Interviewer: Which surface of the target does the binder cover?

Designer: The target is a surface-adhesin E family protein from Psychrobacter. The 66-residue minibinder lays its third helix across a sheet rich in aromatic side chains, while its second helix and its tail meet the flanking loops. All structures and binding outcomes here come from computation, not measurement.

Interviewer: The target sequence is MKKLIACSLTFLIAIAANATNWVEIASYKQENDFYYIDTDSMNVTSKEYQMVTAFFKTNKMDFKVNGKTAYSSRQQWGINCRNRSYSILAVVFYDLNGRVIDRYEKGISFVPYRVAHPDTLVSDILDETCSIAGFNK

The starting binder is MSKKEKILKKYLLEEEYKEFEEFAKKYGLSADDFTLSELAFIIFTITYSFAIQHGRSNRKLDFKIN

This is the structural model for those sequences.
Amino acid sequence: MKKLIACSLTFLIAIAANATNWVEIASYKQENDFYYIDTDSMNVTSKEYQMVTAFFKTNKMDFKVNGKTAYSSRQQWGINCRNRSYSILAVVFYDLNGRVIDRYEKGISFVPYRVAHPDTLVSDILDETCSIAGFNK
Amino acid sequence: MSKKEKILKKYLLEEEYKEFEEFAKKYGLSADDFTLSELAFIIFTITYSFAIQHGRSNRKLDFKIN
Repeated sequence: MKKLIACSLTFLIAIAANATNWVEIASYKQENDFYYIDTDSMNVTSKEYQMVTAFFKTNKMDFKVNGKTAYSSRQQWGINCRNRSYSILAVVFYDLNGRVIDRYEKGISFVPYRVAHPDTLVSDILDETCSIAGFNK
Repeated sequence: MSKKEKILKKYLLEEEYKEFEEFAKKYGLSADDFTLSELAFIIFTITYSFAIQHGRSNRKLDFKIN
């Protein structure tokens, strides 16, 4: 009688389906690694602590999970612009054909933030994200 | 040493494992407080963050959990 619905799992994956405005935010040009932010996904979660979440994507990733190679990813980041720290809150890994091969998100766990080191890819991502959010002028 | 601690040490370099220890100590947690899926995510976030913060193009991992 009842089909228990795979649709609930589909809703959990849908975090990437709302990405509509990808803008290049950082790169390692010698490696052909480009990072994009979805500016429409940006959400200021605390004005007091200058905290922001947004979705990011990469066009290149050389990472294996259970023997499967991820060629790209989409990631949700939390960024604290006041203390220059960040956390990766979720990731979806894609194969060469754009199929999801794995995903992770923090369920009930804490969001560990770490300081962005100066002159790194992370610091470039943080600075531009915070500028777009209106916190770094 | 627990199974979950062994998993972390298998995939994390010494400096990466110290970051996990500092995080866990801050929140009163140990490796055993996490599911295997949560450990996979922790390993990914730490190793990926070290790669992108230290100018390394990649550190290839074939992460497997049971």

Each round mutates the current lead, the best design so far. What does E38T/F41Q do?

Designer: It brings a large predicted loss, with no reliable model of the complex. The binder's Glu38 only grazes target Ile108, but its Phe41 rests against target Leu89, Ala90, Val91 and Tyr104 through Lys106. Polar glutamine probably suits that patch poorly, though either mutation could be responsible.

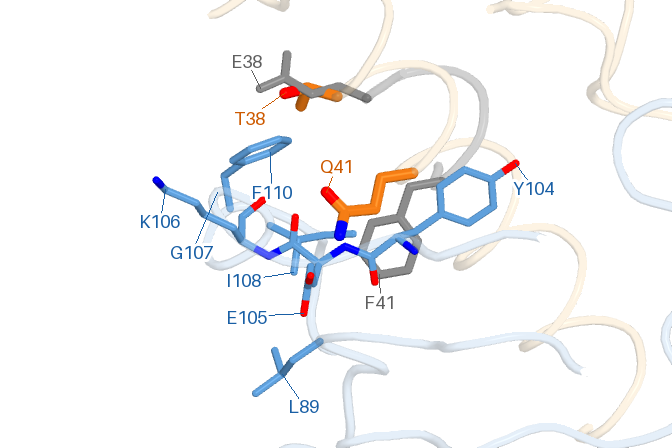
E38T/F41Q near target Leu89, Tyr104 and Ile108, with old side chains gray, new ones orange and target residues blue. Dashes in these pictures mark polar contacts in a single prediction; the text follows the consensus of the predictions, so the two can differ.

Interviewer: What about I52T/Q53S?

Designer: The pair is predicted to bind worse, and its placement is uncertain. At the end of the third helix, Ile52 nestles against target Trp77, Leu121 and Val122, while Gln53 hydrogen-bonds to target Tyr86 and the backbone of Val115 and His117. Smaller polar replacements may lose both hydrophobic contact and reach.

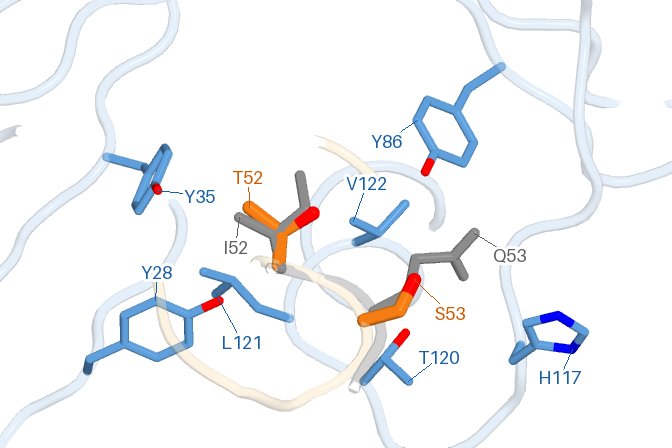
I52T/Q53S near target Tyr86, His117, Leu121 and Val122.

Interviewer: And S49A/Q53N?

Designer: That is a predicted loss, again without a trustworthy pose. Alanine lacks the hydroxyl with which the binder's Ser49 bonds to target Tyr86, and asparagine shortens the side chain at 53. This round alone cannot separate the effects.

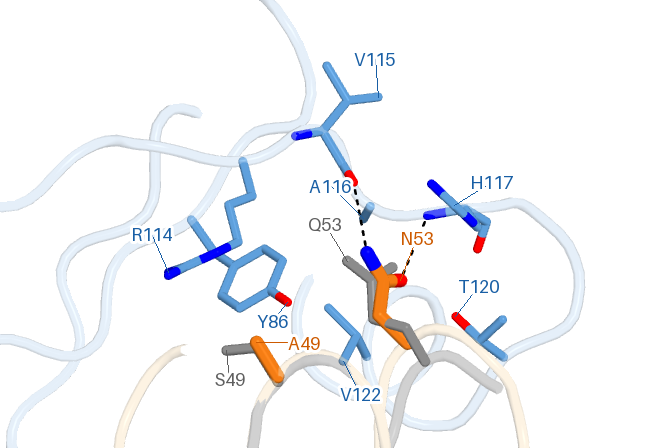
S49A/Q53N near target Tyr86, Arg114 and His117.

Interviewer: How does Q53N fare by itself?

Designer: It is predicted to bind better and becomes the current lead. Asn53 gives up the hydrogen bond to target Tyr86 but keeps those to the Val115 and His117 backbone, adds one to Thr120, and bonds to His117 through its own backbone. The binder's Ile52 also gains a backbone bond with target Val122. The shorter amide seems to seat the helix end more snugly, which points to S49A as the trouble in the previous pair.

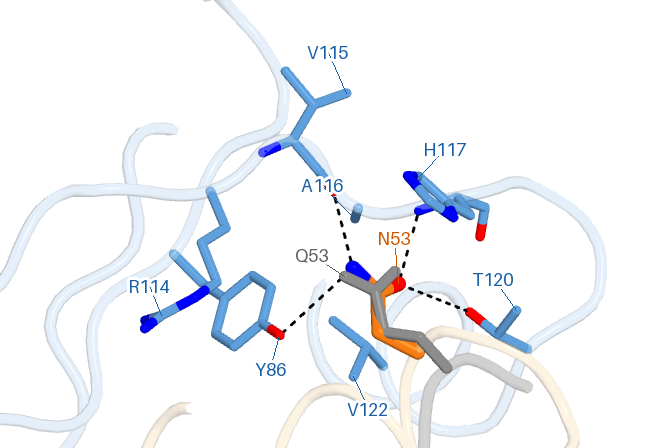
Q53N near target Tyr86, Val115, His117 and Thr120.

Interviewer: What comes of S37R?

Designer: A predicted gain, so it joins Asn53 in the current lead. Near the start of the third helix, serine only brushes target Tyr104. Arginine lies against that ring, forms a salt bridge with Asp102 and hydrogen-bonds to the Arg103 backbone. Its length and positive charge appear well matched to this strand.

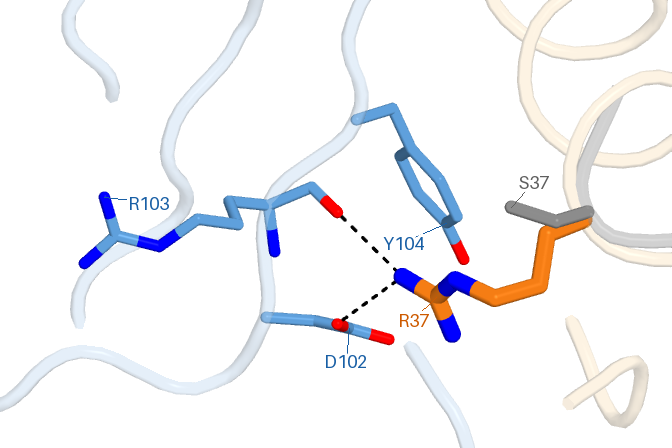
S37R beside target Asp102, Arg103 and Tyr104.

Interviewer: And E19L, in the second helix?

Designer: It is predicted to bind much worse. Leucine still touches target Arg114 but cannot form glutamate's salt bridge. A new hydrogen bond from the binder's Ser49 to that arginine apparently fails to compensate.

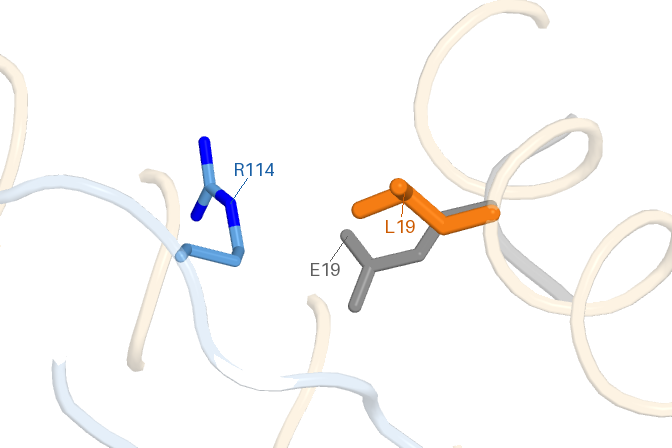
E19L beside target Arg114, with the old binder laid onto the new pose.

Interviewer: What happens with E38M?

Designer: The predicted loss is large, and the binder has no dependable placement. Glu38 hardly reaches target Gly107 in the current lead, so its contacts don't explain this. It also warns against blaming the first round entirely on F41Q.

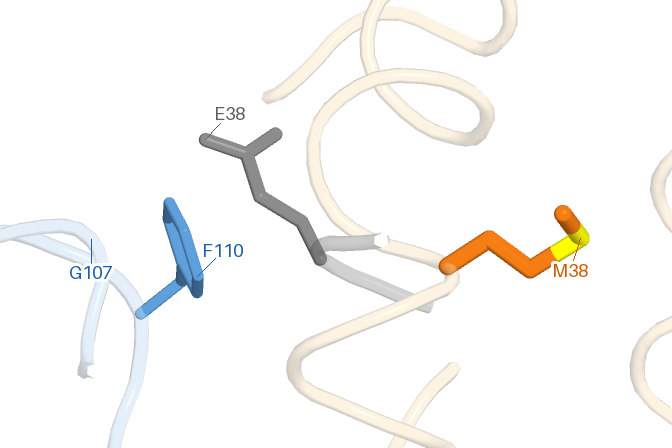
E38M near target Gly107 and Phe110, with the variant laid onto the earlier design's pose.

Interviewer: How about S49D?

Designer: Predicted binding is about the same, and serine stays. Aspartate preserves both the hydrogen bond to target Tyr86 and the contact with Arg114, so a short polar substitute seems tolerated.

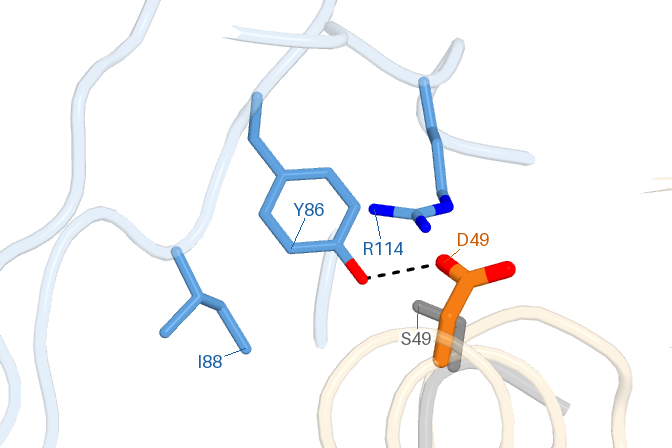
S49D near target Tyr86, Ile88 and Arg114.

Interviewer: What does K64Y do in the binder's tail?

Designer: It makes no real difference to the prediction and isn't kept. Tyrosine leans on target Asn66, which lysine scarcely meets. Elsewhere, the binder's Tyr48 trades its hydrogen bond to target Gln75 for contacts with Met61 and Phe63, with no evident net benefit.

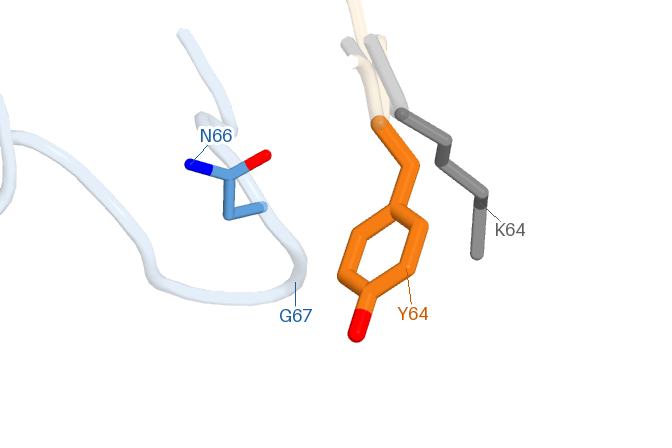
K64Y beside target Asn66 and Gly67.

Interviewer: And E19F/Y48Q?

Designer: Together they are predicted to bind worse. Phe19 touches target Pro112 and Arg114, but the salt bridge is gone. In the third helix, Gln48 keeps tyrosine's hydrogen bond to target Tyr35 and its contact with Ile88 while letting go of Gln75. The missing charge is a plausible cause, given E19L, but neither mutation is isolated.

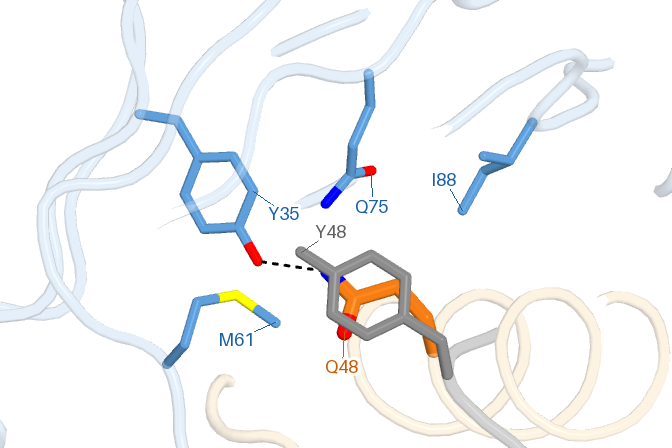
The Y48Q mutation of this pair, near target Tyr35, Gln75 and Ile88.

Interviewer: What is the result of F34M?

Designer: Predicted binding is essentially unchanged, so Phe34 remains. This loop residue touches target Phe110, whereas methionine finds no lasting partner. That aromatic contact looks dispensable.

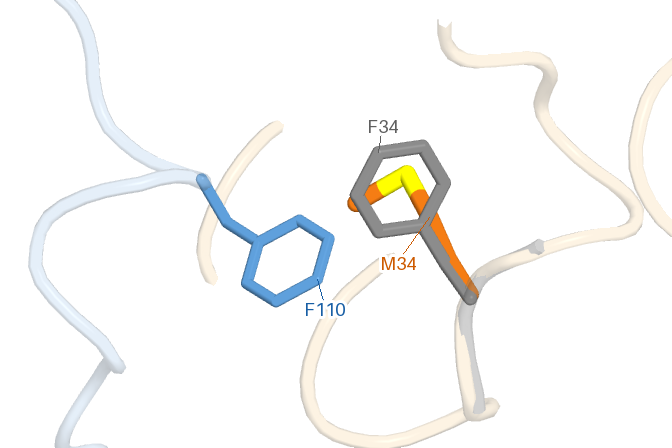
F34M near target Phe110.

Interviewer: How does S49E turn out?

Designer: It is a large predicted loss. Glutamate gains a salt bridge with target Arg114 but no longer hydrogen-bonds to Tyr86, and the binder's Phe34 slips off target Phe110. Serine and aspartate make the Tyr86 bond, while alanine and glutamate don't, suggesting that short polar reach matters more here than charge.

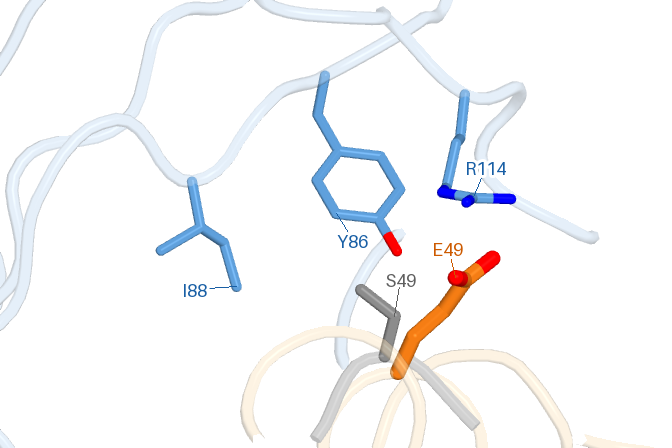
S49E near target Tyr86, Ile88 and Arg114.

Interviewer: And E19R?

Designer: This variant is predicted to bind far worse, with no convincing pose. It replaces the acidic partner of target Arg114 with another positive charge, which likely turns attraction into repulsion.

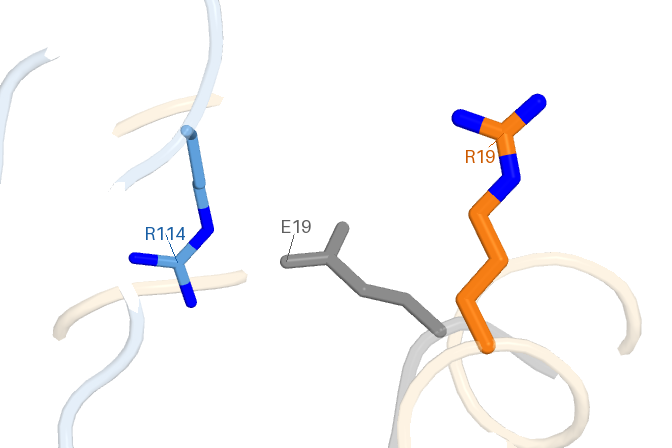
E19R near target Arg114, with the variant laid onto the earlier design's pose.

Interviewer: What about A40V/F63L?

Designer: The pair gives a predicted gain and is carried into the current lead. In the third helix, Val40 keeps alanine's contact with target Tyr104 and adds Val65. In the tail, Leu63 also reaches Val65, while retaining contact with the target's Phe63 and backbone bonds to its Lys64 and Asn66. Closer hydrophobic packing around Val65 may be the reason, though neither mutation can take sole credit. The binder's Tyr48 loses its hydrogen bond to target Gln75.

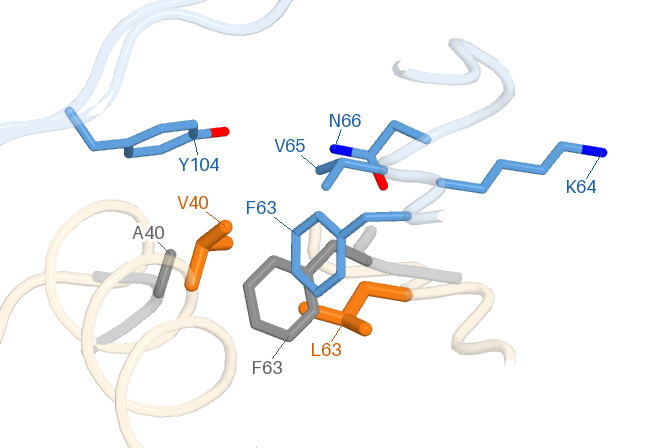
A40V/F63L near target Phe63, Val65 and Tyr104.

Interviewer: What does F44I do?

Designer: It is predicted to bind worse. From the middle of the third helix, Phe44 spans target Met61, Phe63, Gln75, Val91 and Phe93. Isoleucine keeps only Phe93 of these and picks up Tyr104, while the binder's Val40 loses target Val65. A branched side chain seems unable to cover the same ground as the ring.

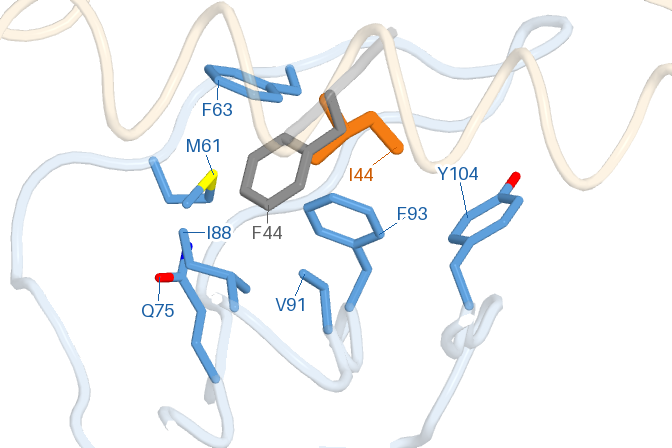
F44I among target Met61, Phe63, Val91, Phe93 and Tyr104.

Interviewer: And F44A?

Designer: Here the predicted loss is large. Alanine touches just target Phe63 and Phe93, and the binder's nearby Phe41 comes away from target Leu89, Ala90 and Glu105. Removing the ring probably leaves a gap and unsettles the surrounding packing.

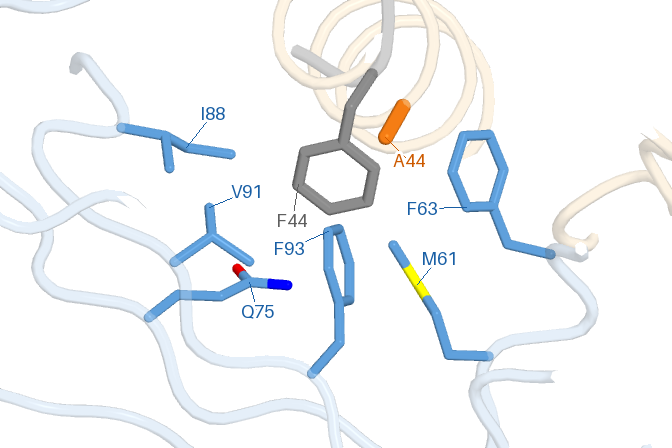
F44A among target Met61, Phe63, Val91 and Phe93.

Interviewer: How does D33A fare?

Designer: The prediction holds level, and the current lead stands. This loop aspartate just skims target Ile108, and alanine makes no persistent contact. The binder's Phe41 loses touch with target Glu105 and Lys106 at no apparent cost.

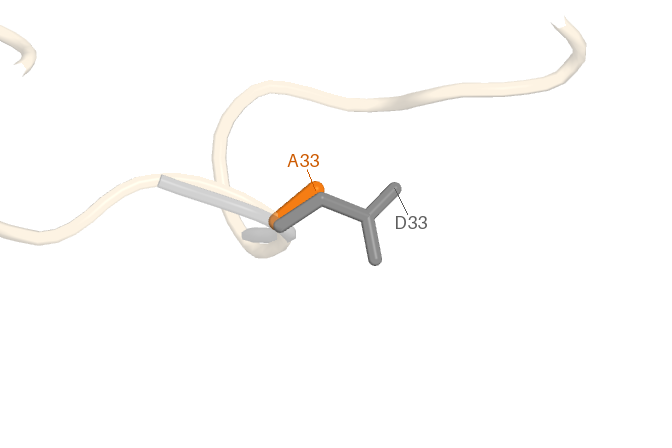
D33A, with no target residue close enough to be drawn.

Interviewer: Which design is best overall?

Designer: The one carrying S37R/A40V/Q53N/F63L. It is predicted to bind far better than the start, and its interface is modelled with confidence.

Its sequence is MSKKEKILKKYLLEEEYKEFEEFAKKYGLSADDFTLRELVFIIFTITYSFAINHGRSNRKLDLKIN

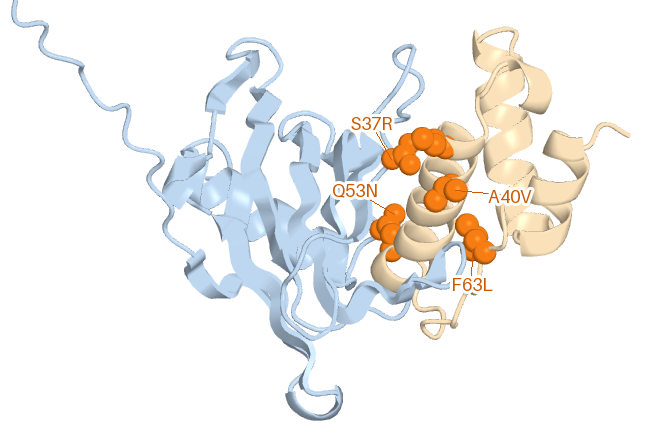
The final complex, with the target pale blue, the binder pale orange and side chains that differ from the start as orange spheres.

Interviewer: So what does this target want from a binder?

Designer: The predictions favor a helix with a hydrophobic center and well-placed polar ends. Position 44 needs a large ring over target Val91 and Phe93. Phe41 and Ile52 make broad hydrophobic contacts alongside it, though each is changed only in a pair. Valine at 40 and leucine at 63 together suit target Val65, where the tail pairs with the target's backbone.

Among polar positions, they favor glutamate at 19 for target Arg114, arginine at 37 for Asp102, serine or aspartate at 49 for Tyr86, and asparagine at 53 for the loop around His117. Binder positions 33, 34 and 64 tolerate the substitutions tried. The changes to avoid are removing or reversing the charge at 19, shrinking Phe44, putting alanine or glutamate at 49, and replacing Glu38, which seems to matter despite its faint contact.